The binder covers a mostly helical patch on thiosulfate sulfurtransferase like domain containing 1, a protein of placental mammals. Alanine, leucine and methionine side chains make part of this surface greasy, while serine, glutamine and glutamate supply its polar groups. The binder is a nanobody (VHH) of 116 residues, numbered sequentially along the chain, as is the target.

Target sequence: MLRWQRGWAGAAFLPVARRTMAGAPTVSHPELRSLLAAGRARLFDVRSREEAAAGTIPGALNIPVSELESALQMEPAAFQALYSAEKPKLEDENLVFFCQMGKRGFQATQLARGLGYTGARNYAGAYREWLEKEGQR

Starting nanobody sequence: QVQLVESGGGLVQPRGSLRLSCAASGFTSSILLVSWYRQAPGKEREMVSTIKIRNGITNYSDSVKGRFTISRDNAKNTVYLHMNSLKPEDTAVYYCNAFVSGGLPWGQGTQVTVSS

All structures and binding outcomes here are computed, and none has been tested by experiment. Each candidate is compared with the parent sequence, meaning the best design so far. Mutations are always in the nanobody, which meets the target through its three CDR loops and through framework residues Tyr37 and Met47, lying against target Glu75 and Ala77.

Leu33 in CDR1 rests on target Ala78 and Leu82. If only candidates that improve binding are worth making, does Leu33→Tyr qualify?

Prediction: It doesn't; binding falls sharply, and no reliable bound arrangement emerges. Tyrosine's rigid ring and polar hydroxyl probably fit this hydrophobic spot less well than leucine does.

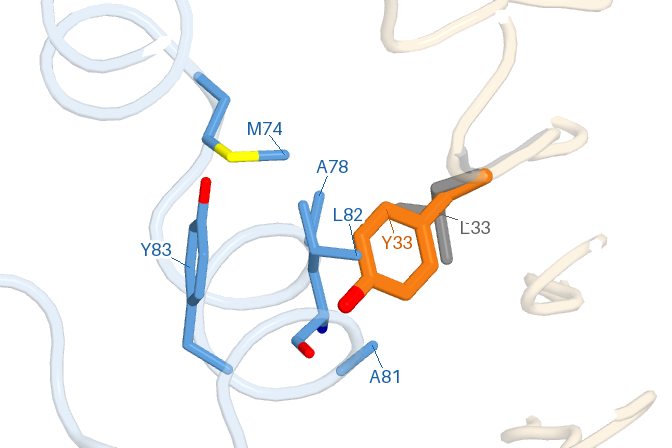
Leu33→Tyr laid onto the parent's pose near target Ala78, Ala81 and Leu82, with the old side chain gray, the new one orange and target residues blue. In every panel, a dashed line is a polar contact in that particular model; the text counts only contacts that most of the models share.

Asn59 in CDR2 grazes target Ala81, and Ser101 in CDR3 lies against Glu67. What does Asn59→Trp/Ser101→Gln do to the interaction?

Prediction: It loosens the interaction greatly, leaving the nanobody's placement uncertain. Both side chains grow, so crowding is plausible, but either could be responsible.

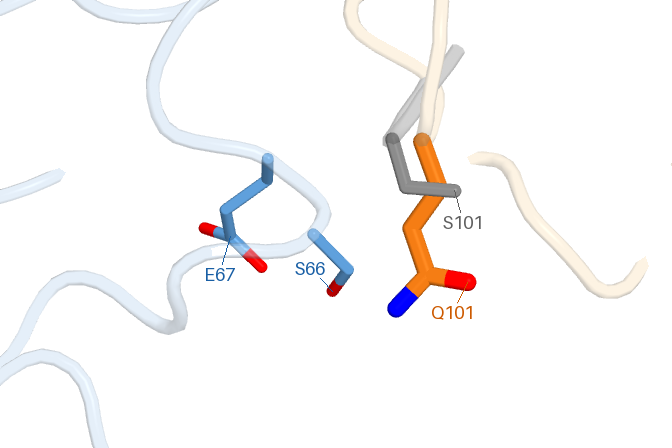
Ser101→Gln laid onto the parent's pose beside target Ser66 and Glu67.

At the same sites, facing target Ala81 and Glu67, does Asn59→Glu/Ser101→Thr disrupt association?

Prediction: Yes, association is badly disrupted, again without a dependable model of the complex. One mutation adds a negative charge and the other a branching methyl group, and there are no trustworthy contacts to show which matters.

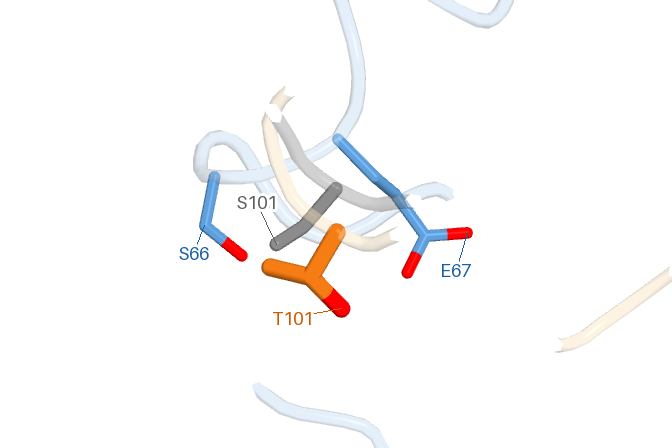
Ser101→Thr beside target Ser66 and Glu67.

Arg54 in CDR2 sits close to target Arg49, while Ser101 touches Glu67. Is binding preserved in Arg54→Gly/Ser101→Pro?

Prediction: Preserved and improved, so this becomes the parent sequence. Gly54 has no lasting target contact. Pro101 still lies against Glu67 and adds a backbone hydrogen bond to target Ser70. Removing the repulsion between two arginines may help, as may proline's stiffening of CDR3, but their contributions cannot be separated.

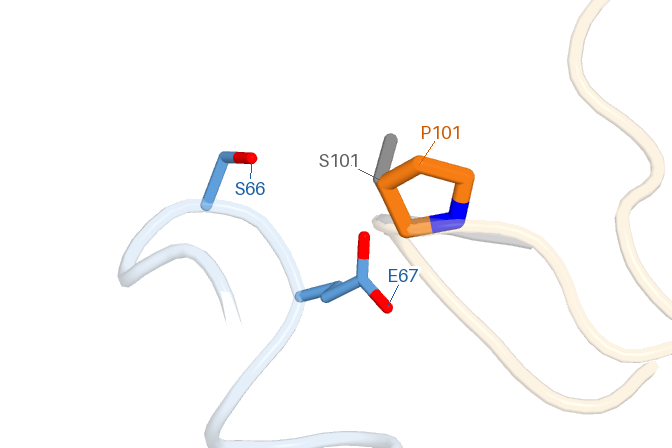
Ser101→Pro beside target Ser66 and Glu67.

Leu32 in CDR1 only brushes target Arg49, Glu67 and Leu82, and the backbone of Gly103 in CDR3 hydrogen-bonds to Ser70. Is Leu32→Phe/Gly103→Thr a stronger binder?

Prediction: No, it is much weaker. Phe32 settles against Glu67 and Thr103 keeps the hydrogen bond, so the contacts do not explain the loss.

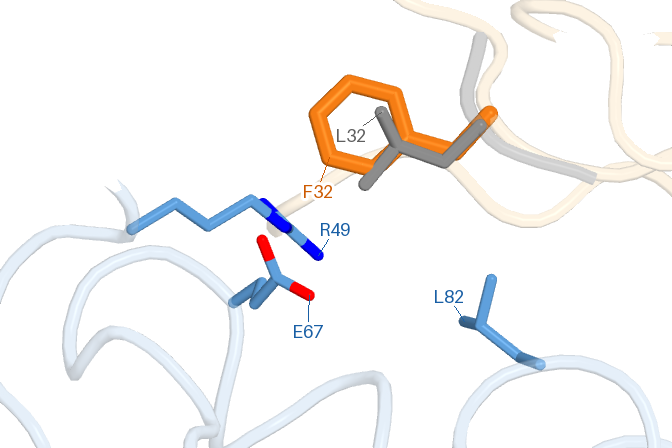
Leu32→Phe near target Arg49, Glu67 and Leu82.

Would Gly103→His alone, at that backbone link to target Ser70, strengthen the grip?

Prediction: No, it weakens the grip, although the hydrogen bond survives. Glycine can adopt backbone angles that are costly for other residues, and the loop may depend on that freedom.

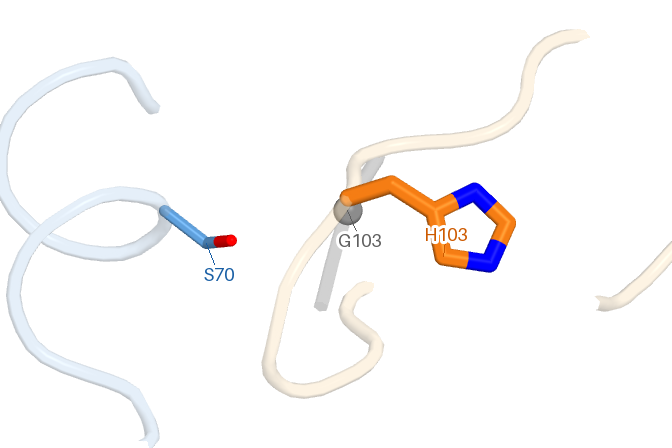
Gly103→His next to target Ser70.

Phe99 in CDR3 spreads across target Glu67, Ser70, Ala71, Met74 and Leu82. Does Phe99→Leu earn a place among candidates that improve binding?

Prediction: It doesn't; binding drops steeply, and the nanobody cannot be placed with confidence. Leucine is also hydrophobic, so the difficulty may lie in its shape.

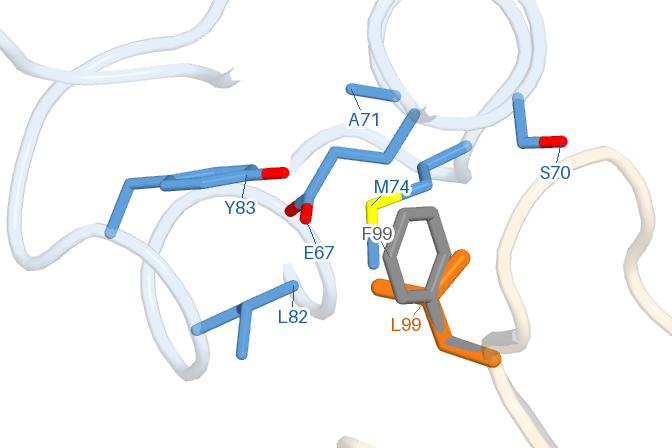
Phe99→Leu laid onto the parent's pose among target Glu67, Ser70, Ala71, Met74 and Leu82.

What does Phe99→Val, replacing that same broadly contacting ring, do to the interaction?

Prediction: It tightens the interaction, and the candidate becomes the parent sequence. Val99 touches just target Met74, but nanobody Leu32 now presses on Glu67 and Leu82, and Leu33 gains Ala81. A short side chain that branches near the backbone may let CDR1 settle closer in a way the longer leucine does not. A residue can thus lose contacts of its own while the modelled interface improves.

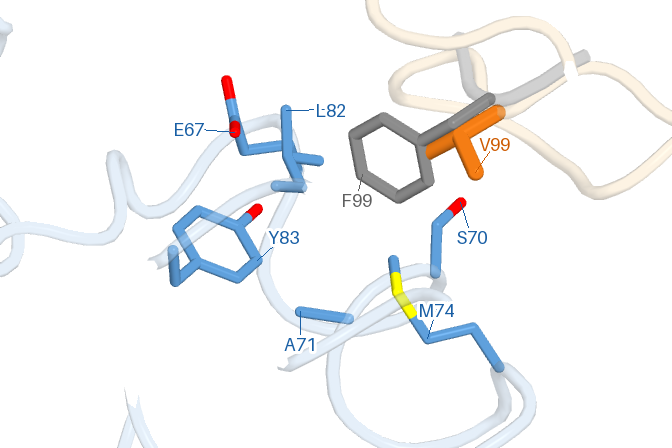
Phe99→Val among target Glu67, Ser70, Ala71, Met74 and Leu82.

Ile31 in CDR1 makes no persistent target contact, whereas Pro101 touches Glu67 and hydrogen-bonds to Ser70. Does Ile31→Leu/Pro101→Arg disrupt association?

Prediction: Yes, severely. Leu31 likewise stays clear of the target, and Arg101 merely skims Ser66, Glu67 and Ser70, forming no salt bridge despite the nearby acid. Losing proline's contacts is the likelier cause, though the other mutation could alter CDR1.

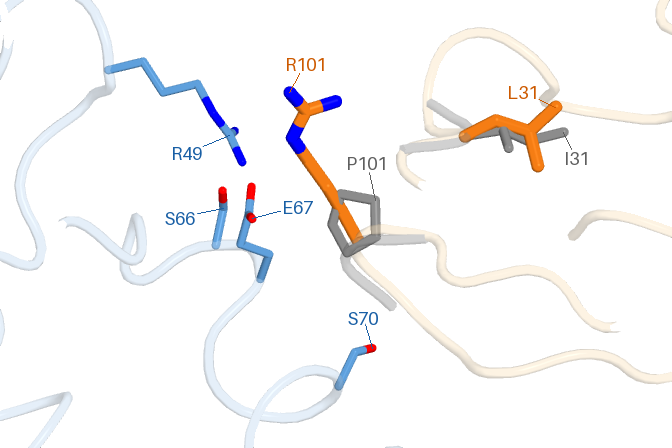
Ile31→Leu/Pro101→Arg with target Arg49, Ser66, Glu67 and Ser70.

Leu32 lies against target Glu67 and Leu82. Lys52 in CDR2 also touches Leu82 and hydrogen-bonds to its backbone. Is binding preserved in Leu32→His/Lys52→Val?

Prediction: No, it is greatly reduced, with no convincing bound position. Valine's side chain cannot donate lysine's hydrogen bond, and histidine is more polar than leucine, so both holds on Leu82 may suffer.

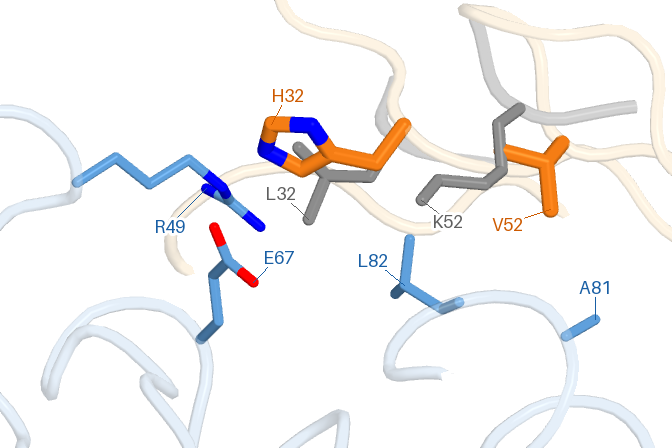
Leu32→His/Lys52→Val with target Arg49, Glu67, Ala81 and Leu82.

Val99 rests on target Met74. Is Val99→Trp a stronger binder?

Prediction: No, it is far weaker, and the complex has no reliable geometry. Although phenylalanine can be accommodated here, tryptophan's double ring probably demands too much room.

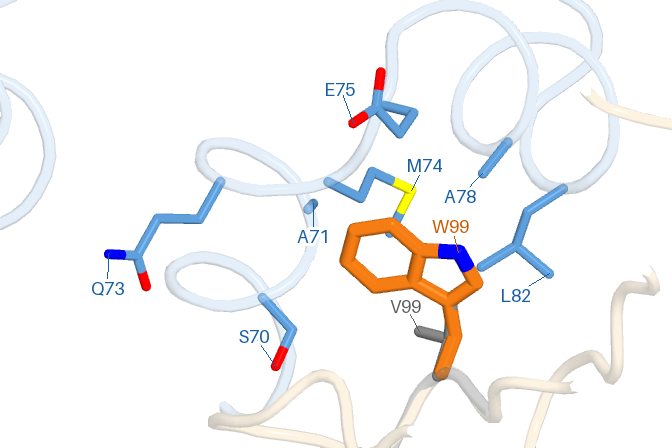
Val99→Trp laid onto the parent's pose near target Ser70, Met74, Ala78 and Leu82.

Val99 shares target Met74 with Leu104 of CDR3, which also covers Ser70 and Gln73. Would Val99→Gln/Leu104→Ser strengthen the grip?

Prediction: No, it weakens the grip considerably. Gln99 still reaches Met74, but Ser104 loses steady contact, and a salt bridge between nanobody Arg45 and target Glu75 disappears. The polar pair probably covers the methionine poorly.

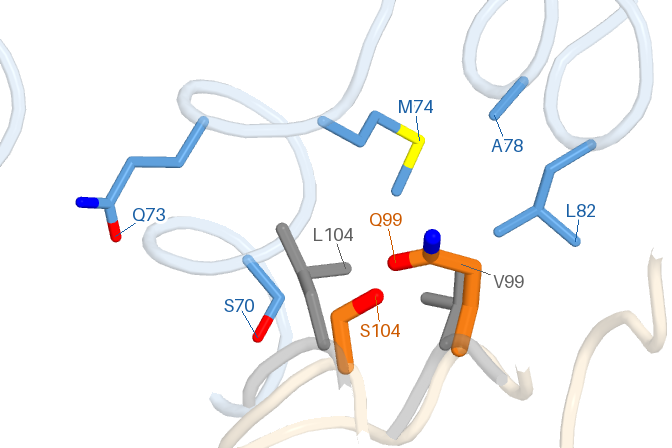
Val99→Gln/Leu104→Ser with target Ser70, Gln73, Met74, Ala78 and Leu82.

Leu32 touches target Glu67 and Leu82, and Asn59 is just within reach of Ala81. With improved binding as the requirement, does Leu32→Lys/Asn59→Trp qualify?

Prediction: It doesn't; binding goes far down, and no credible docking results. Lysine might complement Glu67, but it would also put a charge near the greasy Leu82. Trp59 appears in an earlier setback too, so the cause remains open.

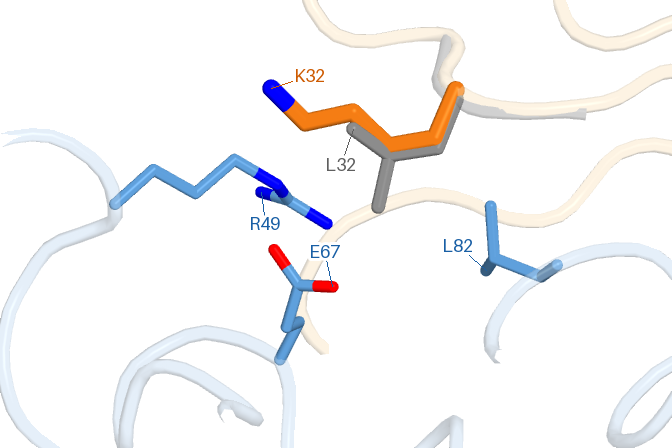
Leu32→Lys laid onto the parent's pose near target Arg49, Glu67 and Leu82.

Leu32 and Pro101 both lean on target Glu67, the former also touching Leu82 and the latter bonding to Ser70. What does Leu32→Ile/Pro101→Leu do to the interaction?

Prediction: It loosens the interaction drastically, and the bound arrangement becomes doubtful. Both sites stay hydrophobic, which suggests that side-chain branching or the loss of proline's backbone constraint matters.

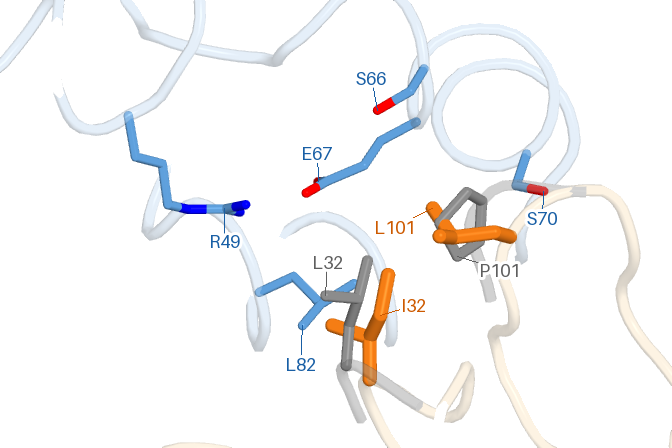
Leu32→Ile/Pro101→Leu with target Arg49, Ser66, Glu67, Ser70 and Leu82.

Thr50 in CDR2 sits against target Ala81, and Leu104 against Ser70, Gln73 and Met74. Does Thr50→Met/Leu104→Asn disrupt association?

Prediction: Yes, association is strongly disrupted. Met50 touches Ala77 instead, while Asn104 hydrogen-bonds to Ser70 and keeps Met74. Nanobody Lys52, Val99 and Trp106 gain contacts with Ala81, Leu82 and Glu75, respectively. However, Leu32 leaves Glu67 and Leu82, and Met47 leaves Ala78. The interface seems to shift, with the new contacts failing to repay the lost packing.

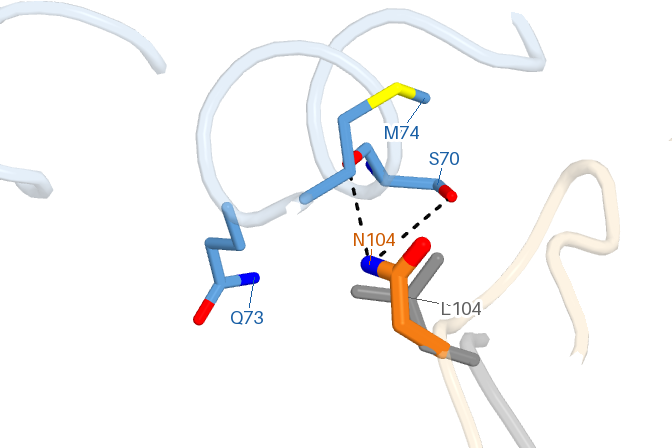
Leu104→Asn beside target Ser70, Gln73 and Met74.

Gly103 bonds to target Ser70 through its backbone, and Leu104 covers Ser70, Gln73 and Met74. Is binding preserved in Gly103→Asp/Leu104→Met?

Prediction: No, it is heavily reduced. Asp103 keeps the bond, and Met104 retains Gln73 and Met74. Nanobody Gly102 gains a backbone bond to Ser70, but Pro101 loses its hold on both Ser70 and Glu67. This suggests a rearranged CDR3, which either mutation could cause.

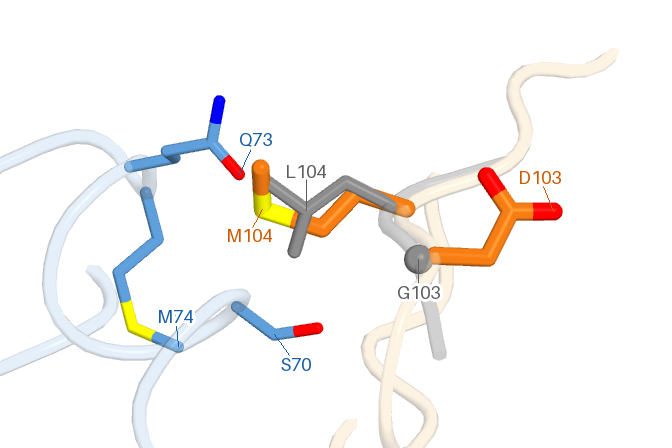
Gly103→Asp/Leu104→Met beside target Ser70, Gln73 and Met74.

Lys52 lies against target Leu82 and hydrogen-bonds to its backbone, while Asn55 in CDR2 has no stable target contact. Is Lys52→Arg/Asn55→Asp a stronger binder?

Prediction: Yes, it is stronger, and both mutations are kept. Arg52 preserves the Leu82 contacts and adds hydrogen bonds to Ser84 and the backbone of Ala81. Its broad guanidinium group can donate in several directions, which should suit the exposed backbone oxygens at a helix end. Asp55 stays off the target, though an indirect contribution is possible.

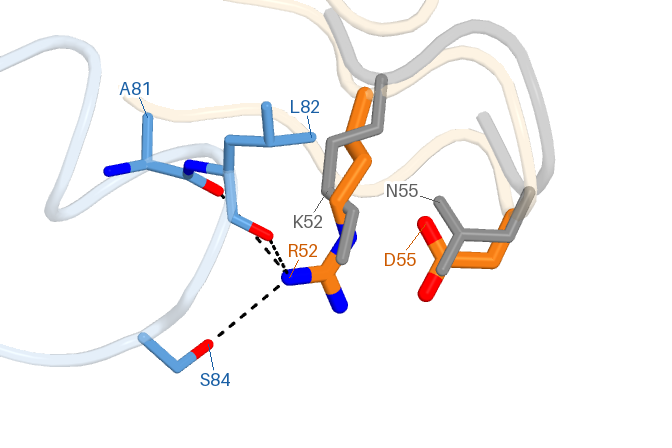
Lys52→Arg/Asn55→Asp with target Ala81, Leu82 and Ser84.

The best design overall carries Lys52→Arg/Arg54→Gly/Asn55→Asp/Phe99→Val/Ser101→Pro. It is predicted to bind far better than the starting nanobody, with a confidently modelled interface.

Final nanobody sequence: QVQLVESGGGLVQPRGSLRLSCAASGFTSSILLVSWYRQAPGKEREMVSTIRIGDGITNYSDSVKGRFTISRDNAKNTVYLHMNSLKPEDTAVYYCNAVVPGGLPWGQGTQVTVSS

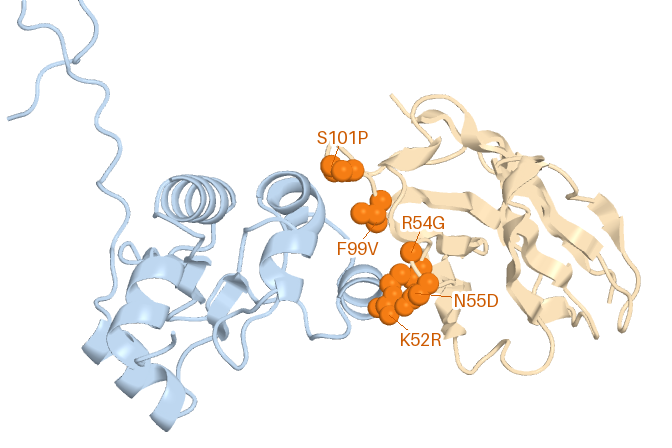
The final complex, with the target pale blue, the nanobody pale orange and side chains that differ from the start shown as orange spheres.

On this target, the predictions favor closely fitted hydrophobic packing bordered by hydrogen bonds. Nanobody Leu32 and Leu33 cover target Leu82 and its surroundings, while Val99 and Leu104 meet Met74. Tyr37, Met47 and Thr50 extend the contact from target Glu75 to Ala81. At one edge, the CDR3 backbone at Val100, Pro101 and Gly103 bonds to target Ser70, with proline and glycine the preferred residues at 101 and 103. At the other, a long hydrogen-bond donor, Arg52, reaches target Ala81, Leu82 and Ser84.

The clearest predicted liabilities, each seen as a lone mutation, are tyrosine at nanobody position 33, leucine or tryptophan at 99, and histidine at 103. Evidence from paired mutations is less certain, but it argues against a positive charge at 54 near target Arg49, polar residues at 104, and replacing Leu32 or Pro101.